# Nanobody substitutions against a hydrogenase expression/formation protein

Target, a hydrogenase expression/formation protein from Hyphomicrobiales (possibly one domain of it): MSTALINALAERHGLAVVNEAMVDSFLDAHEHTLLFFPGDAERLVESSDAAVILGELMKVFGDRIAPALVDKASERLLQRRYRFTAFPAMVFLRGRGYLGCITRLLDWQDYLGEIEALLGRDVSEPPPFRMPATQHPQGLPNGSRFDASSGDMP

Starting nanobody, numbered sequentially rather than by an antibody scheme: QVQLVESGGGLVQPGGSLRLSCAASGFTVSDYHMYWVRQAPGKGPEWLSHMGAKSGKTKYTDSVKGRFTISRDNAKNTLYLQMNSLKPDDTAVYYCVARGRGGLARYYWGQGTQVTVSS

Predicted complex (target, then binder):
């Protein structure tokens, strides 16, 4: 049962668990939140690794960011709400307002820099649907595009 | 050992008031993020209010804003929820919840206290 596995992860790591119906109450209770989407619960090792990464991040940001685990049944609904395309994902919010997300493994310094940038950003809409490209050069929409990025968002 | 014990629940008529208490041990309440969360039968947990660890800054979800007040008494190591203008929809088990400042993502839950609002 995916819900039972999610609950076991929450008990083992002590994470709050949110579902789609009640997530807004969790967002209302905090200035900044991190919603964690572990993805395929059948791959428990990756969920444990992701929880360790989250735990390390909360040693730095825990005073400023409250984490929650998104329950398995709500992942697809909230994925559509926040318009991200890969799991695992970390979605960052101010109140109910979207700040951004991280959907790739980064090195430690890049996590720290990206999260600080997200916390300084104005709330926005999640990204729009991307227009299909007729197989012209791909790869430019990912988060590694270099711009004038001196610690600010692109 | 972190422990949280809620009390003060009971049966109350619509429009009435209750004050919930949460006695904390094993940690200092002003060092932890403190919350009130409720769960009605058949529903997921609803996060009602937050008091920030050091700052004491408070936030509320829309359904209780203006009616409920979170507070703490650091000398008694106790968190409170003053609930006014109670409605039948407020019927739930109410939980005190704590989260440390230092970077652990762990939330600690009390066992809950029942509040029933009915005529």
């Amino acid at each position: 049962m995916s819900t039972a596995l999610i609950n076991a992860l929450a008990e083992r790591h002590g994470l709050a668990v949110v579902n789609e119906a009640m997530v807004d109450s969790f967002l209302d209770a905090h200035e900044h939140t991190l919603l964690f989407f572990p993805g395929d619960a059948e791959r428990l090792v990756e969920s444990s690794d992701a929880a360790v990464i989250l735990g390390e991040l909360m040693k730095v940001f825990g005073d400023r960011i409250a984490p929650a685990l998104v329950d398995k049944a709500s992942e697809r609904l909230l994925q559509r709400r926040y318009r991200f395309t890969a799991f695992p994902a970390m979605v960052f919010l101010r109140g109910r307002g979207y700040l951004g997300c991280i959907t790739r493994l980064l090195d430690w310094q890049d996590y720290l820099g990206e999260i600080e940038a997200l916390l300084g950003r104005d709330v926005s809409e999640p990204p729009p649907f991307r227009m299909p490209a007729t197989q012209h050069p791909q790869g430019l929409p990912n988060g590694s595009r270099f711009d004038a990025s001196s610690g600010d968002m692109p | 050992q972190v422990q949280l014990v809620e009390s003060g629940g009971g049966l109350v008529q619509p429009g009435g008031s209750l004050r919930l208490s949460c006695a904390a041990s094993g940690f200092t309440v002003s060092d932890y993020h403190m919350y009130w969360v409720r769960q009605a039968p058949g529903k997921g947990p609803e996060w009602l209010s937050h008091m920030g660890a050091k700052s004491g800054k408070t936030k509320y979800t829309d359904s209780v804003k203006g009616r409920f007040t979170i507070s703490r008494d650091n000398a008694k190591n106790t968190l409170y929820l003053q609930m006014n203008s109670l409605k039948p929809d407020d019927t739930a088990v109410y939980y005190c919840v704590a989260r440390g400042r230092g970077g652990l993502a762990r939330y600690y839950w009390g066992q809950g206290t029942q509040v029933t609002v009915s005529s």

All structures and outcomes below are model predictions, and none has been checked by experiment.

## Variant 1: R99->L

It would seem that R99->L in CDR3 leaves predicted affinity for the target far lower. The arginine hydrogen-bonds to the backbone of target G62 and lies against the strand residues A66 and P67. With leucine, the model cannot place the nanobody reliably. Leucine is shorter, branched and unable to donate that bond, so reach, shape or polarity could each be responsible. The starting design remains the parent sequence.

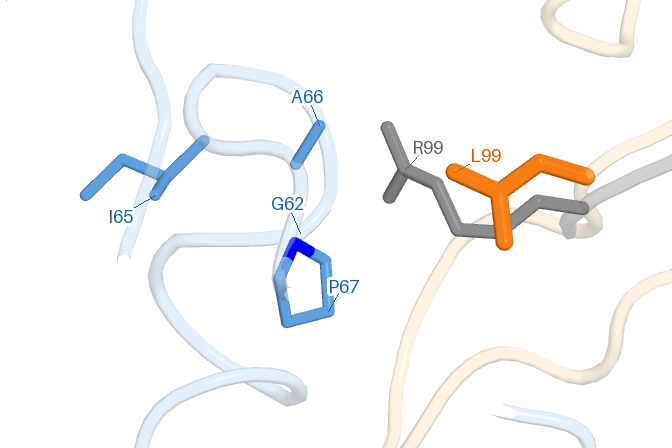
R99->L near target G62, I65, A66 and P67, with the old side chain in gray, the new one in orange and target residues in blue. Throughout, dashed lines are the polar contacts of just the one model drawn; the text counts only contacts that most of the models share.

## Variant 2: K59->R and Y107->V

Binding-wise, the variant with K59->R in CDR2 and Y107->V in CDR3 is predicted to be impaired. Arginine keeps the lysine's contacts with target A29, H30 and E31 and adds hydrogen bonds to the backbone of D28 and H30. Valine, however, touches only target G14, whereas the tyrosine covers L15, A16, F26 and P67 and hydrogen-bonds to the backbone of G14 and P67.

Elsewhere, binder L104 gains target L54 and G55, and binder R106 leaves G14. Uncovering the hydrophobic patch is the likelier cost, though the substitutions are not separated. Neither is kept.

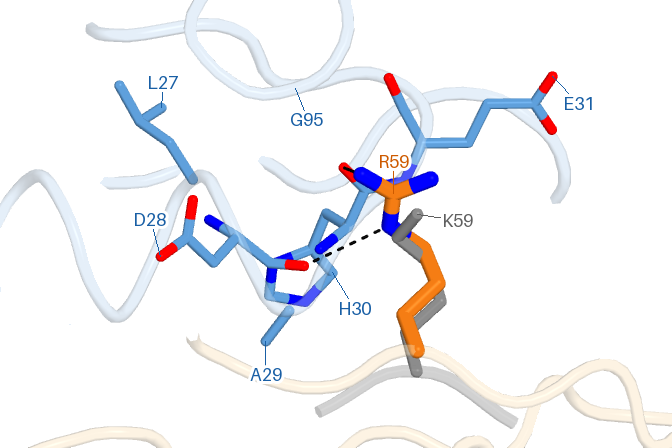
K59->R beside target D28, A29, H30 and E31.

## Variant 3: G102->D

If G102->D is made in CDR3, binding to the target is likely to be better. The glycine only grazes target M58 and K59, and the aspartate only grazes M58, so direct contact does not explain the gain. Binder H33 acquires a hydrogen bond to target D63, while binder H50 and R106 lose their packing against H30 and G14, respectively.

Replacing glycine restricts a backbone, and the loop may settle into a more suitable shape as a result. This variant becomes the parent sequence.

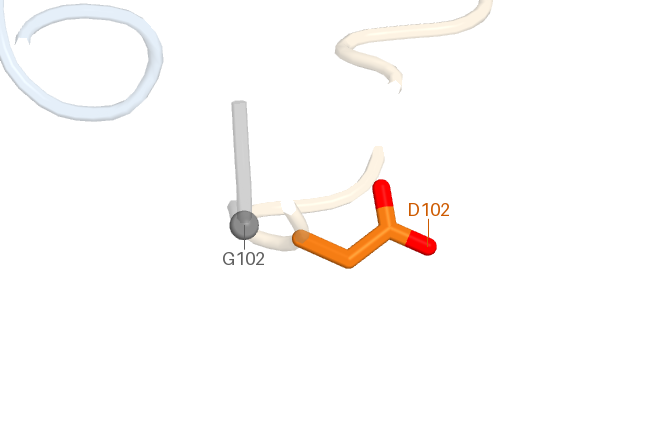
G102->D, with no target residue close enough to be drawn.

## Variant 4: K59->L

It would seem that K59->L in CDR2 leaves predicted affinity higher. Leucine meets the same target residues as lysine: A29, H30 and E31. Framework W47 gains contact with H30, while framework K43 and E46 leave target M22 and binder R106 loses a hydrogen bond to the backbone of R12.

Despite the nearby glutamate, the lysine appears to serve mainly as a packing surface, which leucine can supply without a charge to desolvate. K59->L joins G102->D in the parent sequence.

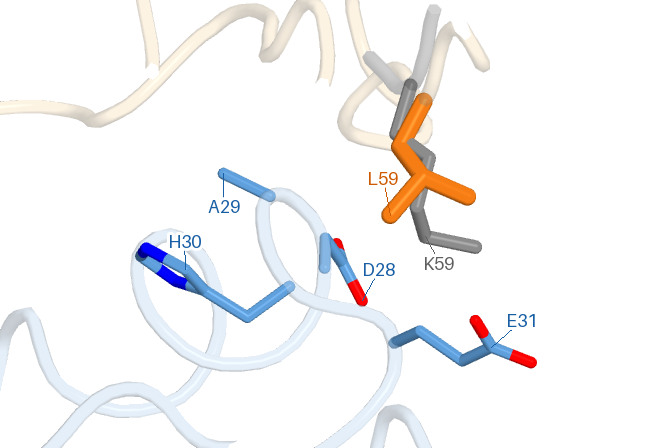
K59->L against target A29, H30 and E31.

## Variant 5: Y107->L

Binding-wise, the Y107->L variant is expected to be essentially unchanged. In the parent sequence, this CDR3 tyrosine rests on target L15, A16 and F26 and shares a backbone hydrogen bond with G14. Leucine contacts just G14 and A16, and binder R106 regains its bond to the backbone of target R12.

A fairly large aliphatic side chain can apparently stand in for the ring here, perhaps helped by the recovered bond. With no advantage to the change, Y107 stays.

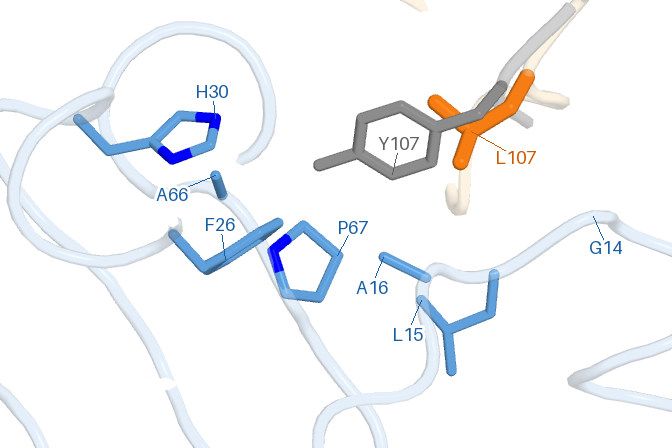
Y107->L among target G14, L15, A16 and F26.

## Variant 6: H50->G and G103->Y

If H50->G in CDR2 and G103->Y in CDR3 are made together, binding is likely to be better. Removing the histidine gives up its packing and hydrogen bond at target A29, which glycine scarcely reaches. Position 103, previously without a stable contact, now sets a ring against the helical target residues H13 and G55.

Binder Y35 also gains A29, L104 gains H13, and Y107 forms a hydrogen bond to target H30. The tyrosine may add useful surface, or the glycine may make room for neighboring residues to fit more closely. Neither can be credited alone, and both enter the parent sequence.

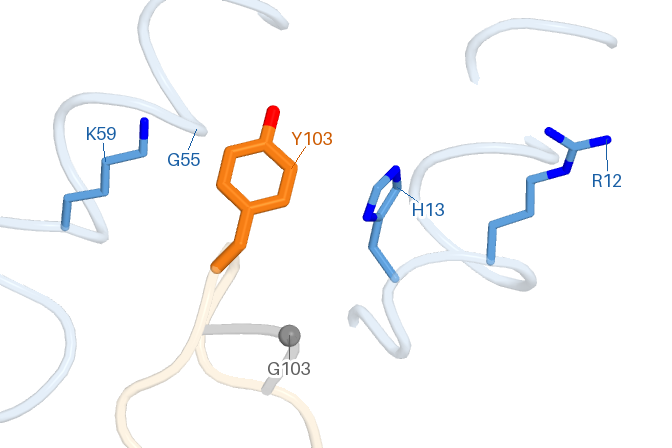
G103->Y near target R12, H13, G55 and K59.

## Variant 7: L104->F and Y107->I

It would seem that L104->F with Y107->I, both in CDR3, leaves predicted affinity much lower. In the parent sequence, L104 nestles against target H13, L54 and G55, while Y107 covers A16 and F26 and bonds to H30. The variant yields no dependable complex.

Phenylalanine may be too bulky for the first site. Isoleucine, like the valine tried earlier, branches next to the backbone and may fit the second poorly. Their shares of the loss are unknown, and both are dropped.

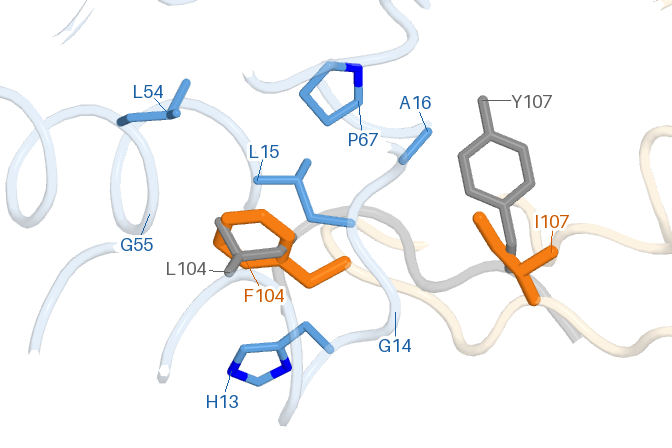
L104->F and Y107->I near target H13, G14, A16, L54 and G55.

## Variant 8: R106->Q

Binding-wise, the R106->Q variant comes out about the same in the prediction. The CDR3 arginine donates a hydrogen bond to the backbone of target R12, whereas glutamine merely brushes H13 and G14. That bond has come and gone between earlier variants, and it seems to contribute little. The parent sequence retains R106.

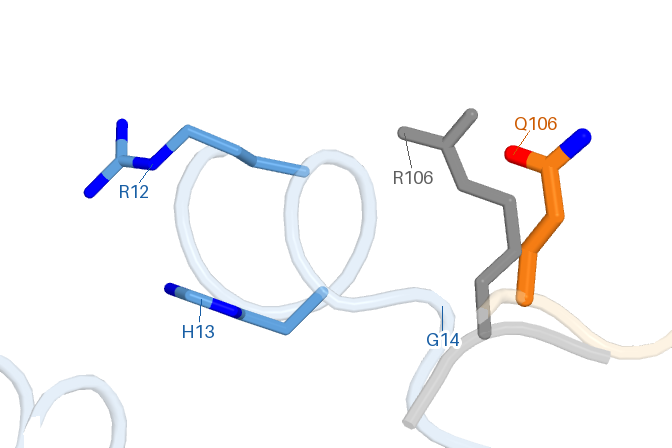
R106->Q beside target R12, H13 and G14.

## Variant 9: Y107->Q

If Y107->Q is made in CDR3, binding is likely to be far poorer. The tyrosine's contacts with target A16, F26 and H30 give way to a complex that the model cannot resolve with confidence.

Glutamine can form hydrogen bonds but offers little nonpolar surface. Since leucine is tolerated in an earlier parent sequence, hydrophobic cover probably matters more here than hydrogen bonding. Y107 is kept.

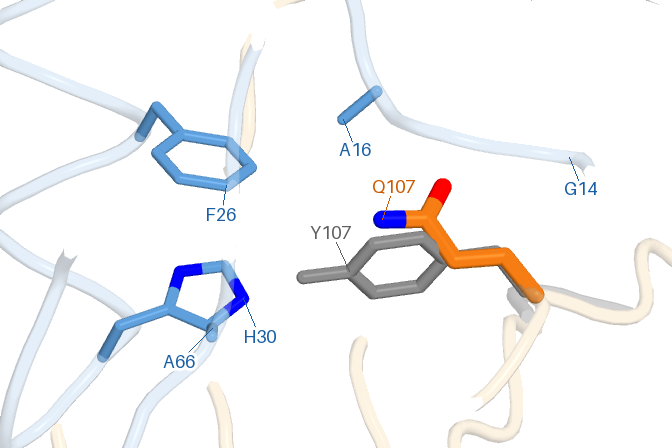
Y107->Q near target A16, F26 and H30, with the variant laid onto the parent sequence's pose.

## Variant 10: R99->W and L104->F

It would seem that R99->W with L104->F, both in CDR3, leaves predicted affinity lower. Tryptophan spreads over target G62, I65, A66 and P67 but lacks the arginine's bond to the G62 backbone. Phenylalanine keeps H13 while losing the leucine's contacts with L54 and G55, and binder Y107 slips off target F26.

The larger rings may displace the loop, so that contact gained in one place is lost in others. Either substitution could be responsible, and neither is carried forward.

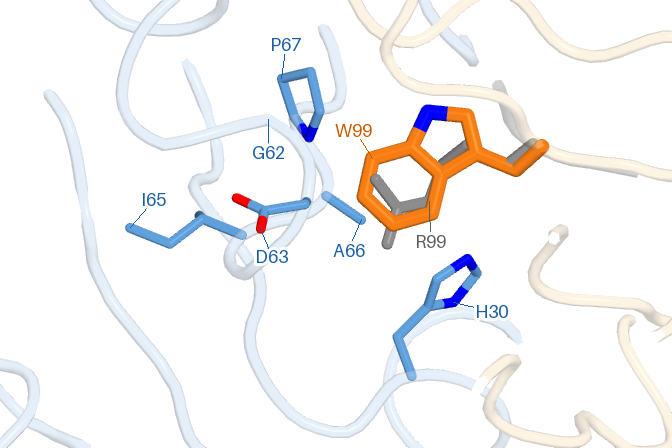
R99->W near target G62, I65, A66 and P67.

## Variant 11: L104->T

Binding-wise, the L104->T variant is predicted to be on a par with the parent sequence. Threonine only skims target H13, giving up the CDR3 leucine's fit against H13, L54 and G55. Those contacts therefore look dispensable. If phenylalanine contributes to the earlier losses, crowding is a likelier reason than the absence of leucine. L104 stays.

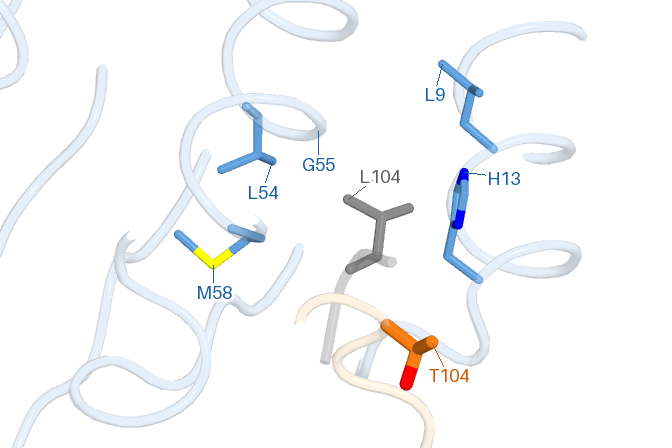
L104->T near target H13, L54, G55 and M58.

## Variant 12: R99->V and A105->V

If R99->V and A105->V are both made in CDR3, binding is likely to be much poorer. In the parent sequence, R99 reaches target G62 and A66, and A105 touches P67. No trustworthy arrangement emerges for the variant.

Valine at 99 is short and branched, echoing the leucine result, while valine at 105 could disturb the loop beside P67. The two effects cannot be told apart, and the pair is discarded.

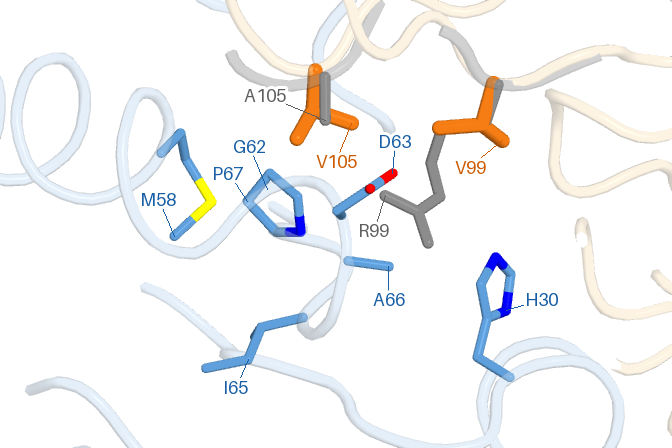
R99->V and A105->V near target G62, A66 and P67, with the variant laid onto the parent sequence's pose.

## Variant 13: Y35->H

It would seem that Y35->H in CDR1 leaves predicted affinity far lower. The tyrosine lies against target A29 and H30 and hydrogen-bonds to H30. With histidine, the nanobody's position on the target becomes uncertain.

The smaller, more polar ring probably cannot reproduce both the packing and the reach of the tyrosine's hydroxyl. Y35 remains in the parent sequence.

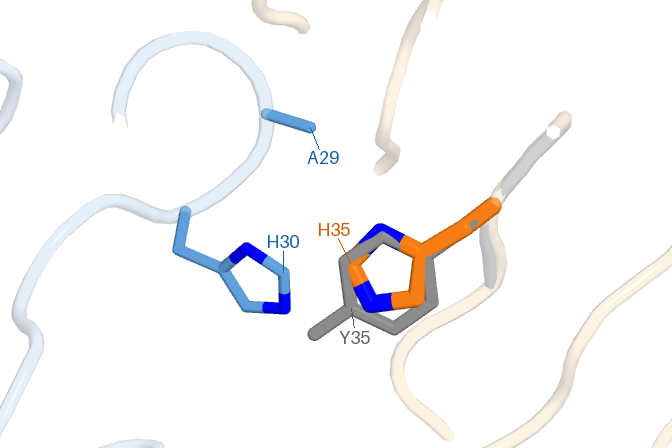
Y35->H beside target A29 and H30, with the variant laid onto the parent sequence's pose.

## Variant 14: R99->M and A105->Y

Binding-wise, the variant with R99->M and A105->Y in CDR3 is expected to be unchanged. Methionine keeps the contact with target A66 but loses the hydrogen bond to G62. Tyrosine at 105 trades the alanine's contact with P67 for M58 and G62.

Arginine is thus replaceable in at least one setting. Methionine's long, flexible chain may mimic it better than leucine, valine or tryptophan, or the new tyrosine may offset a loss. The parent sequence is unaltered.

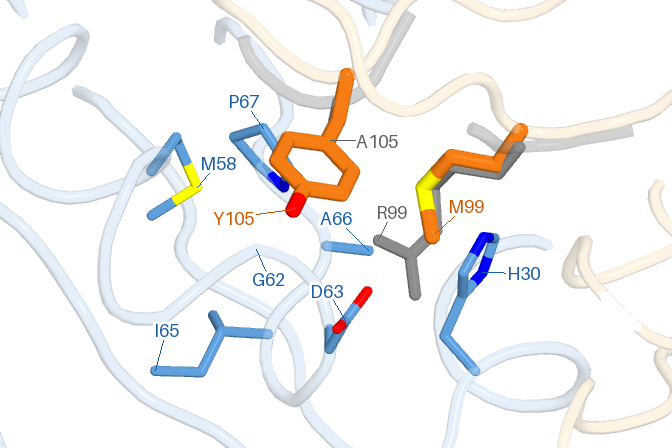
R99->M and A105->Y near target M58, G62, A66 and P67.

## Variant 15: Y103->R

If Y103->R is made in CDR3, binding is likely to be comparable. Arginine leaves the tyrosine's site at target H13 and G55 and lies against target K59 instead. Binder L104 also loses H13 and G55. The small consequence suggests that this part of the loop can meet the target in more than one way. Y103 is retained.

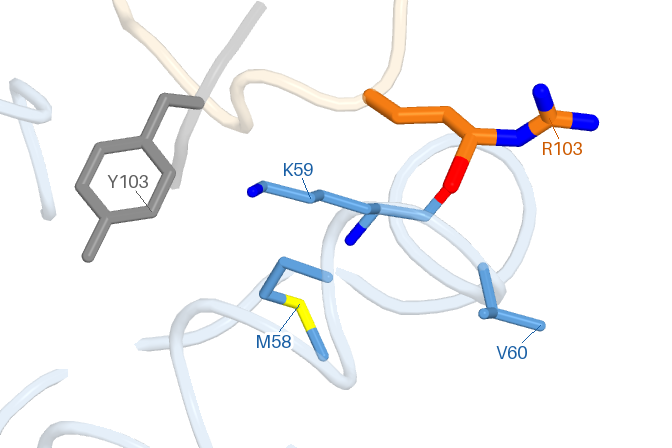
Y103->R near target M58, K59 and V60, with the parent nanobody laid onto the variant's pose.

## Variant 16: Y103->M

It would seem that Y103->M leaves predicted affinity roughly where it was. Methionine makes no lasting contact in place of the tyrosine's with target H13 and G55, while binder L104 picks up target M58.

The ring again appears unnecessary. The earlier gain from H50->G with G103->Y may therefore come from position 50, or from having a residue other than glycine at 103. The parent sequence keeps Y103.

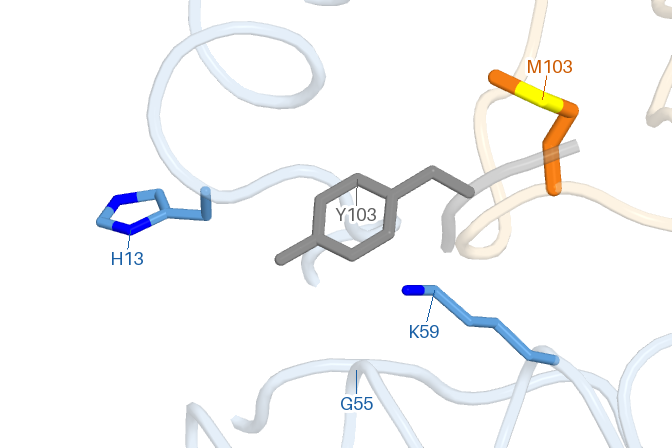
Y103->M near target H13, G55 and K59.

## The final design

The best design is variant 6, carrying H50->G, K59->L, G102->D and G103->Y. It is predicted to bind far better than the starting nanobody, and its interface is modelled with confidence.

Final sequence: QVQLVESGGGLVQPGGSLRLSCAASGFTVSDYHMYWVRQAPGKGPEWLSGMGAKSGKTLYTDSVKGRFTISRDNAKNTLYLQMNSLKPDDTAVYYCVARGRDYLARYYWGQGTQVTVSS

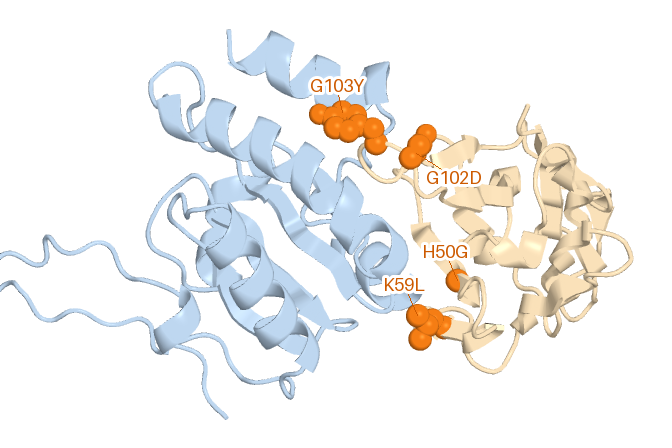
The whole final complex, with the target in pale blue, the nanobody in pale orange and side chains that differ from the start as orange spheres.

## What the predictions favor against this target

The interface appears to depend most on binder positions 35, 99 and 107. The predictions favor tyrosine at 35, against target A29 and H30. At 107 they favor tyrosine or leucine over the nonpolar patch around target A16. At 99 they favor a long, flexible side chain beside target A66: arginine, or methionine when accompanied by Y105.

Leucine is preferred to lysine at binder 59, and aspartate to glycine at 102, while G50 and Y103 help as a pair. Positions 103, 104 and 106 each tolerate substitutions that shed their contacts. Binder W47 and T61 against the target's S25 helix, and the salt bridges from binder K57 to E31 and binder D62 to R96, also feature in the final interface, but their importance is untested.

The clearest substitutions to avoid are Y35->H, R99->L and Y107->Q, each of which alone causes a large predicted loss. Valine or isoleucine at 107, phenylalanine at 104, valine or tryptophan at 99 and valine at 105 are also suspect, though they appear only in paired substitutions.